# Mutating a helical minibinder against Paenibacillus pullulanase

This site on Paenibacillus pullulanase asks for two kinds of chemistry at once. A loop offers hydrophobic side chains and accessible backbone, while the neighbouring strands carry both acidic and basic residues. A binder has to cover the nonpolar surface without stranding polar groups away from water. No experiments enter this account: the structures and the effects on binding are all predicted by computation.

The target sequence, possibly one domain of the enzyme: MFTIKEYTVETVADPFKILSGERFEFLIDLEVEEDDELHHEAGVKLRVIYAVENGAGRIVKYEFLTADTGKYIDIEMEDDELAMVAQFCDENYGQA

The starting 64-residue minibinder: GPSPADRRYYREAREYAEREFAGMRGTKAYRDFMLVLEDASQMPLTPARRAFILELIELLRRAQ

Structure prediction before any mutation:
């Protein structure tokens, strides 16, 4: 459906340790086919909050956003897409 | 009711929020703290901790 182009990742600061583990905020540029429901002329970004605790990671939340204005796009990932994104986050949260 | 540790924890987080974020909604520190509180509000919490988390969220939203 979509492929990952460029990304940024930052650590989410939690100075009072309200959460267990760590959180990482990914902002991922996507390539989406023109005939796909997710397609947007200005481009699409995927925002992911990725949690890591004891070396184990999980997606806490994600949002598809229009690249120009950051408007929410109400589309859910399928299981295989979730798995691909989770693997990407797991491989890359160390770049934060 | 909340433990002494919980009350101290809440007081420190509240003072941090009031000091650091008054009028500063656009900063990374503000965004991160809101993200943390919203994440925490979705977790299993005691009623006292849930109330503290929700009050902090409301405080930060009004401070903007």

Binder helix 2 runs across the site. Its K28 meets target E10 and the T11 backbone, R31 pairs with target E25, and D32 hydrogen-bonds to the backbone of target A13. Binder F33, L35 and V36 cover target V12, F16, I18, L19 and I49 between them, and D39 pairs with target R23. From helix 1, binder Y9, A13 and Y16 gather around target F16. Each step is compared with the reference, the best design so far, which is initially this one.

## Step 1: A13W/D32M/V36W

A13W/D32M/V36W is expected to reduce affinity sharply. In the reference, binder A13 touches target F16, D32 bonds to the loop backbone, and V36 sits against target D14, I18 and L19. The variant cannot be placed reliably. The tryptophans may crowd the loop, and methionine lacks aspartate's hydrogen-bonding ability, but these effects cannot be separated.

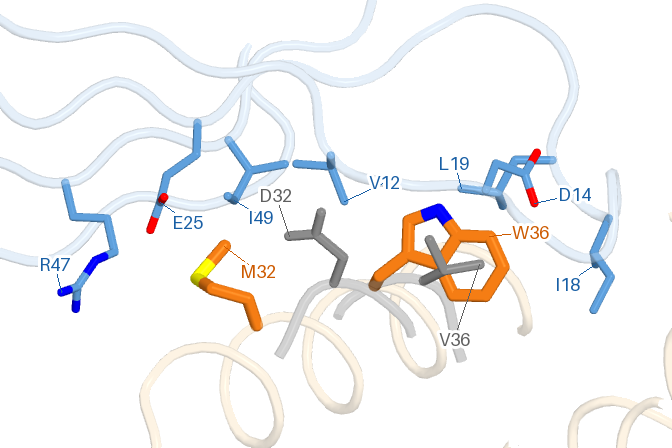
V36W and D32M, with old side chains in gray, new ones in orange, and target residues including V12, D14, I18 and L19 in blue. These views use one predicted model apiece and draw its polar contacts as dashes; the description keeps to bonds found in a majority of the models.

## Step 2: Y16F/K28T/V36I

Predicted affinity falls with Y16F/K28T/V36I. Binder Y16, beside target P15 and F16, loses its hydroxyl, the lysine reaching target E10 is shortened, and position 36 grows by a carbon. Any of these could matter, and with the binding geometry uncertain, none can be singled out.

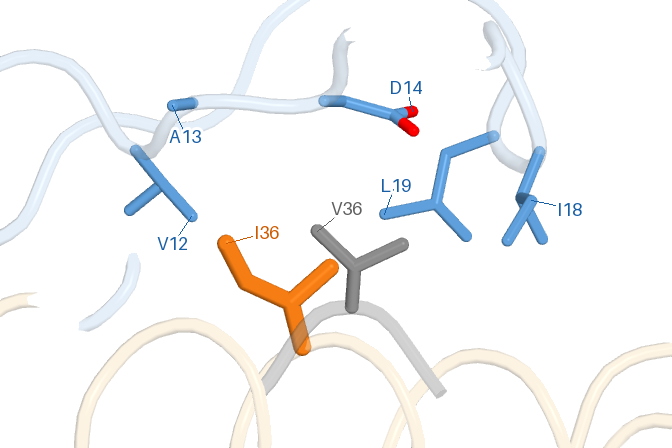
V36I near target A13, D14, I18 and L19, with the variant laid onto the reference pose.

## Step 3: P44L

P44L is expected to leave affinity about the same, so the reference stays. This binder loop position makes no lasting contact as either residue. Elsewhere, binder E38 gains a salt bridge to target K61 while binder A13 and F33 release the hydrophobic loop, changes that may offset each other.

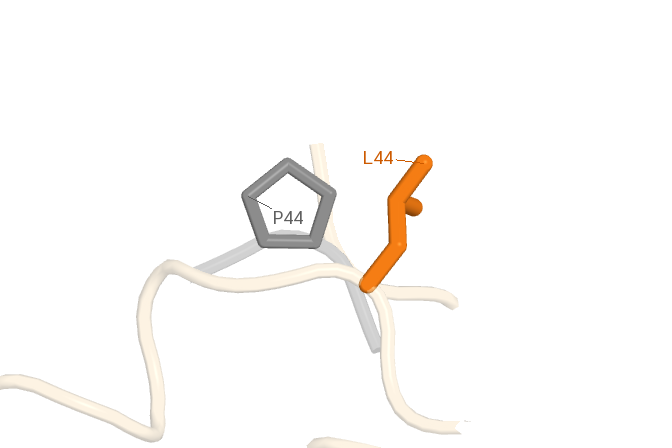
P44L, with no target residue near enough to be drawn.

## Step 4: D32Y

D32Y alone is expected to reduce affinity greatly. The aspartate lies against target V12 and A13 and bonds to the A13 backbone, although the like charge of target E25 is close. Tyrosine gives no dependable model of the complex. Presumably the lost bond and the bulky ring outweigh any relief from repulsion.

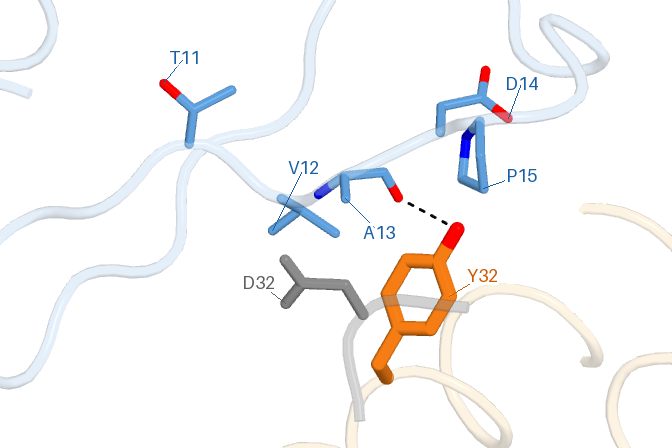
D32Y beside target T11, V12, A13, D14 and P15.

## Step 5: L35F/V36F/A40F

With L35F/V36F/A40F, the prediction is reduced affinity. Binder L35 normally rests on target V12 and I49, V36 fits against the loop, and A40 only grazes target I18 and L19. The variant's placement is unresolved. Aromatic rings along this face may hold the helix off the target, though no single ring can be blamed.

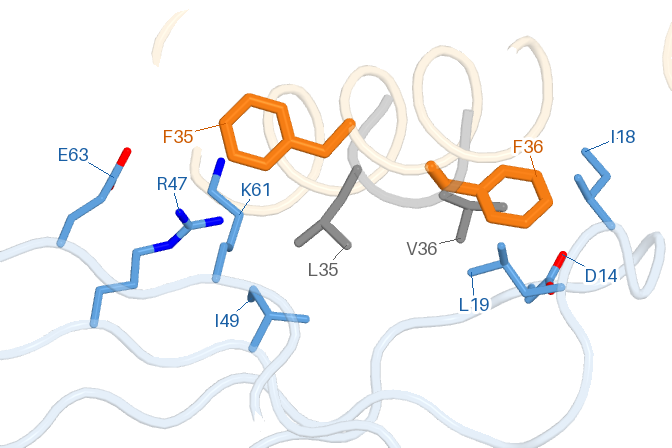
L35F and V36F laid onto the reference pose, near target D14, I18, L19 and I49.

## Step 6: V36L

V36L is expected to reduce affinity. Leucine keeps the hydrophobic character that valine presents to target I18 and L19, but it is longer and branches farther from the backbone. No trustworthy pose emerges. Since tryptophan, isoleucine and phenylalanine here also belong to poorer variants, the space probably suits something as compact as valine.

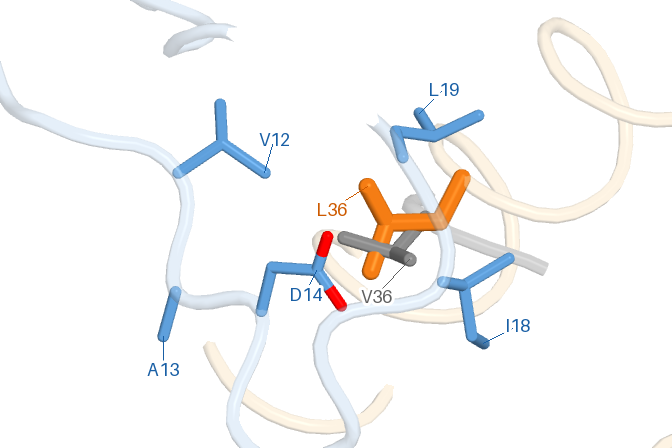
V36L with target V12, A13, D14, I18 and L19.

## Step 7: R31N

Expected affinity is essentially unchanged by R31N, which is not kept. The salt bridge to target E25 disappears, and asparagine finds no stable partner. Binder K28 gains a salt bridge to target E10, while binder Y16 leaves target P15. Either the arginine contributes little or the new pairing compensates.

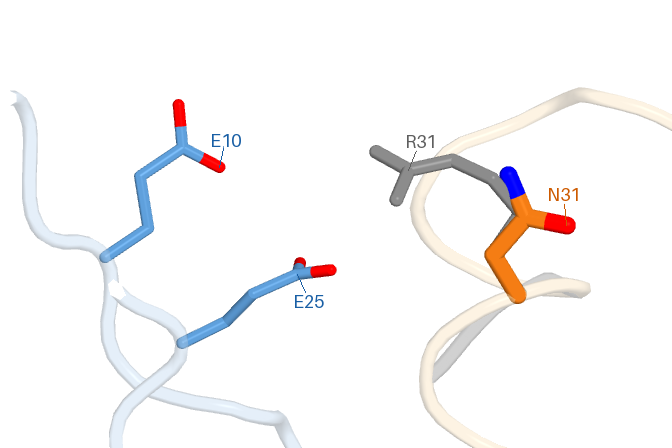
R31N near target E10 and E25.

## Step 8: L35R

L35R lowers the predicted affinity. Leucine covers target V12 and I49, whereas the arginine variant has no well-defined position on the target. A likely cost is pressing a strongly hydrated charge onto nonpolar side chains.

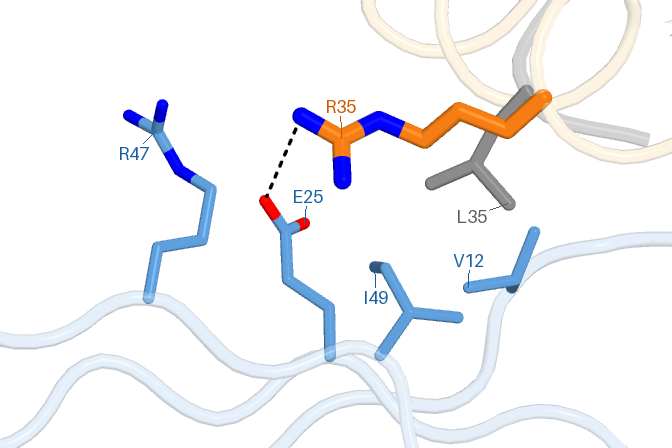
L35R among target V12, E25, R47 and I49.

## Step 9: E55A

E55A is expected to make little difference to this reference's affinity, and it is not carried forward. Neither glutamate nor alanine at this helix 3 position engages the target consistently. Binder Y9 and A13 lose contact with target F16, at no evident net cost.

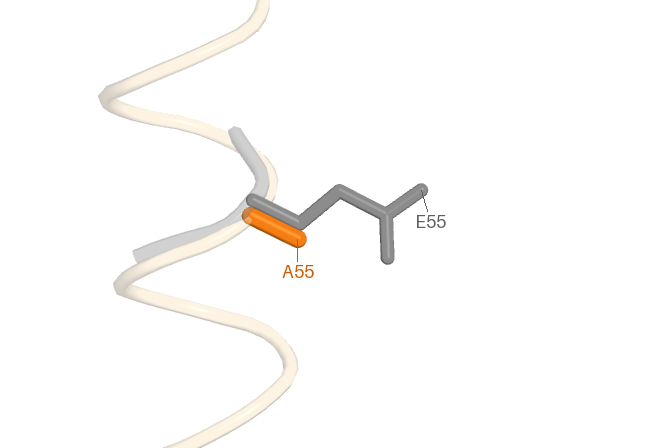
E55A, with no target residue within drawing distance.

## Step 10: R31L

R31L leaves predicted affinity roughly level, and the reference stands. The pairing with target E25 again goes and binder K28 again pairs with target E10, while binder R49 adds a hydrogen bond to the target I18 backbone. With both asparagine and leucine tolerated, the arginine looks dispensable.

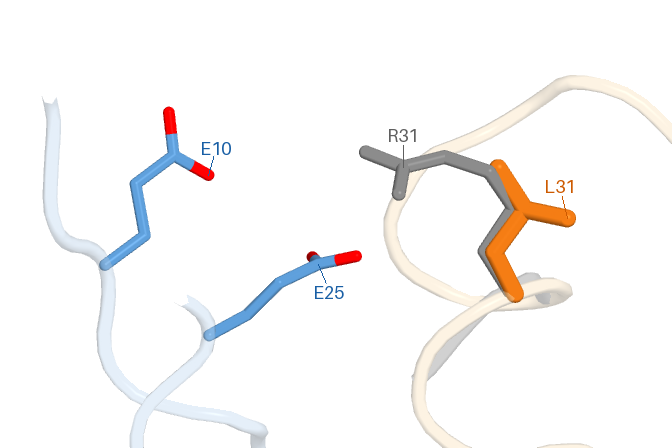
R31L alongside target E10 and E25.

## Step 11: D32L

A reduction in affinity is expected from D32L. Leucine resembles aspartate in shape, but its side chain cannot hydrogen-bond to the target A13 backbone, and the modelled complex becomes uncertain. Taken with tyrosine, this suggests that polarity matters here as well as size.

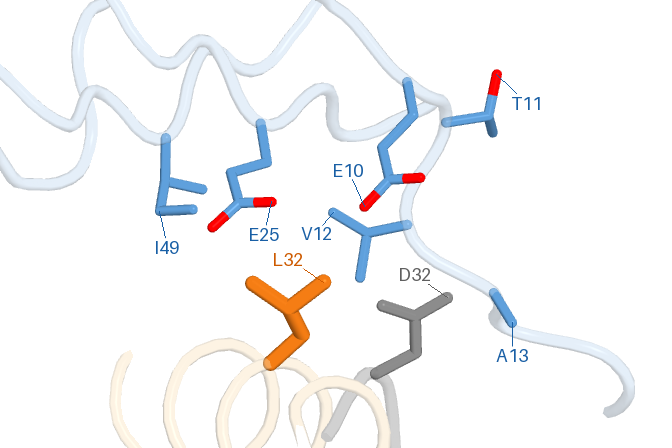
D32L near target T11, V12, A13 and E25.

## Step 12: E12D/Y16F/K28D

E12D/Y16F/K28D is expected to reduce affinity severely. Binder E12 only brushes target F16, Y16 leans on target P15 and F16, and K28 lies along target E10. Aspartate at 28 could repel E10, and aspartates generally favor helices poorly. Without a reliable structure or the single mutations, these remain possibilities.

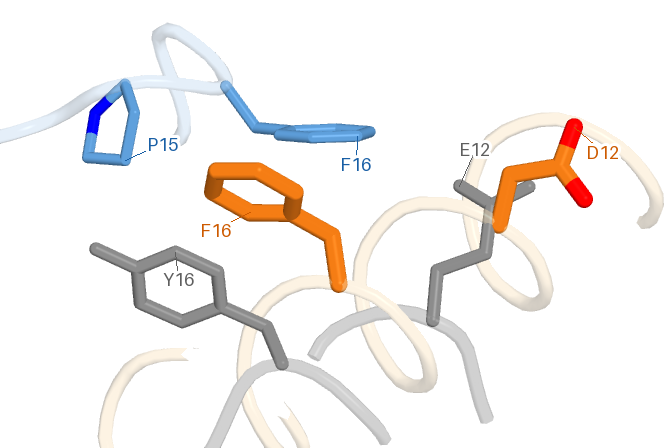
Binder mutations Y16F and E12D beside target P15 and F16.

## Step 13: D39E

D39E is expected to enhance affinity, and it becomes the reference. Aspartate touches target L19 and pairs with target R23. Glutamate keeps both interactions, lies against target R23 and V60, and adds a salt bridge to target R58. The extra methylene apparently carries the same charge farther into the basic patch while supplying some nonpolar contact.

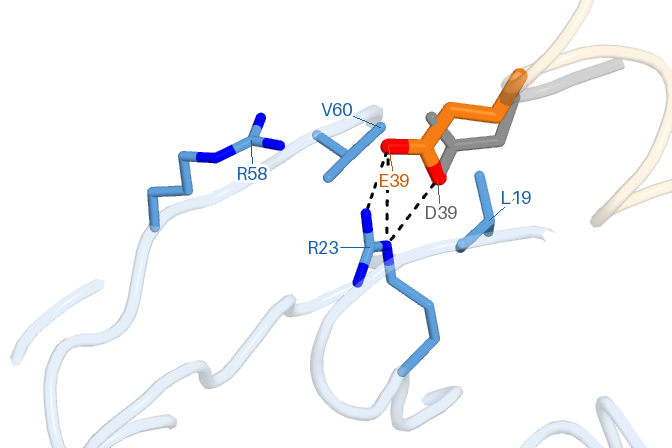
D39E with target L19, R23, R58 and V60.

## Step 14: A40I

Added to the D39E reference, A40I is expected to reduce affinity. Isoleucine makes firmer contact with target I18 than alanine does, and binder R31 and E38 gain salt bridges to target E10 and K61, respectively. However, binder Y9 loses target I18, and binder Y16 loses target P15 and F16. The added bulk may disturb the fit around the loop.

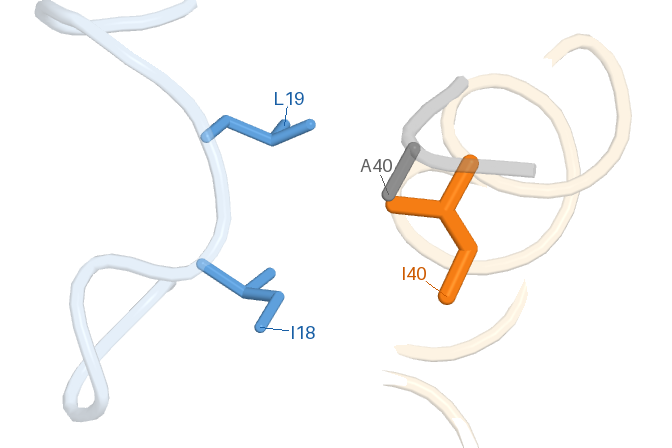
A40I next to target I18 and L19.

## Step 15: A40E

A40E brings a large drop in predicted affinity. The glutamate touches target L19, hydrogen-bonds to target S20 and pairs with target R23, but the binder shifts. Binder K28 leaves target E10 and T11 to pair with E25, close to the like charge of target R47, and binder A13 replaces Y9 against target I18. The local gains seem to cost a better overall alignment, so alanine stays.

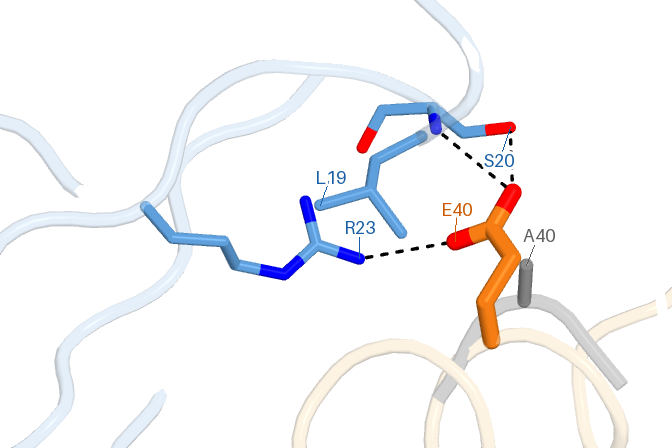
A40E near target L19, S20 and R23, with the old binder laid onto the new pose.

## Step 16: E55A

E55A, now combined with D39E, is expected to enhance affinity greatly and gives the next reference. Where glutamate makes no persistent contact, alanine meets target F16. Binder F52 settles against target F16 and I18, and binder E38 pairs with target K61, while binder Y9 and Y16 give up loop contacts.

Helix 3 thus takes over from helix 1, plausibly because removing a charge lets it approach the aromatic ring. The same mutation is neutral in step 9, so its value appears to depend on D39E, though the contacts do not show why.

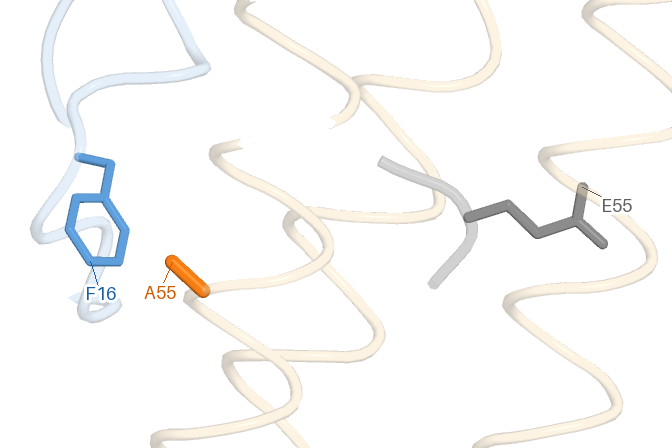
E55A and target F16, with the old binder laid onto the new pose.

## Step 17: Y9F/F52A/L56Y

Y9F/F52A/L56Y enhances the expected affinity, and all three mutations are kept. Binder Y56 retains leucine's contacts with target P15, F16 and I18 and extends to target A13, hydrogen-bonding to its backbone. Binder A52 still touches target F16 and I18, while position 9 has no regular contact before or after.

Binder R49 and I53 also engage target I18, and binder E39 pairs with target R58 while lying less closely against R23. A smaller residue at 52 may make room for the tyrosine, but no variant separates their contributions.

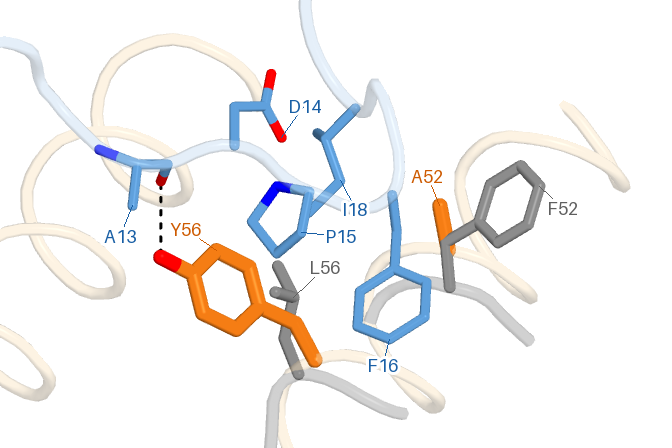
L56Y and F52A with target A13, D14, P15, F16 and I18.

## The resulting design

The best design of the series carries Y9F/D39E/F52A/E55A/L56Y. Its predicted affinity is far above that of the start, and its interface is modelled with confidence.

Its sequence: GPSPADRRFYREAREYAEREFAGMRGTKAYRDFMLVLEEASQMPLTPARRAAILAYIELLRRAQ

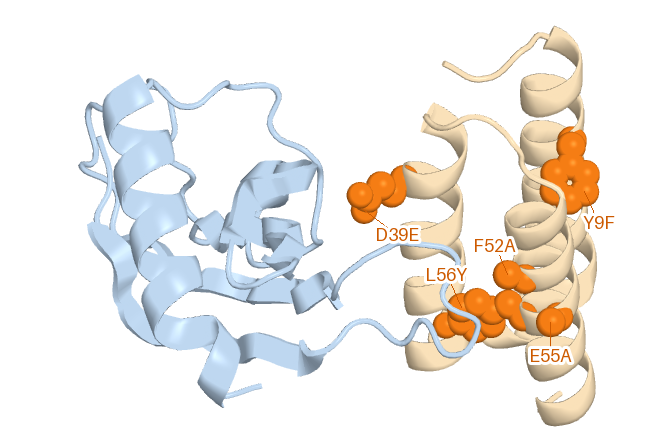
The whole final complex, with the target in pale blue, the binder in pale orange and the side chains that differ from the start as orange spheres.

## What this target wants from a binder

The predictions favor enclosing the target's hydrophobic loop with helices 2 and 3. On helix 3, binder A52, I53, A55, Y56 and L59 form an uncharged surface around target F16 and I18, while R49 and Y56 hydrogen-bond to the loop backbone. Alanine at 55 helps only in the background with glutamate at 39.

On helix 2, they favor aspartate at 32 for the target A13 backbone, leucine at 35 for target V12 and I49, a compact valine at 36, and glutamate at 39 to reach both target R23 and R58. Binder K28 and E38 add polar contacts, though neither is tested alone, and position 31 tolerates both replacements tried.

They disfavor hydrophobic replacements at 32, arginine at 35, and larger side chains at 36 or 40. At position 40 in particular, new local contacts come with losses elsewhere, and the small alanine gives the best predicted fit.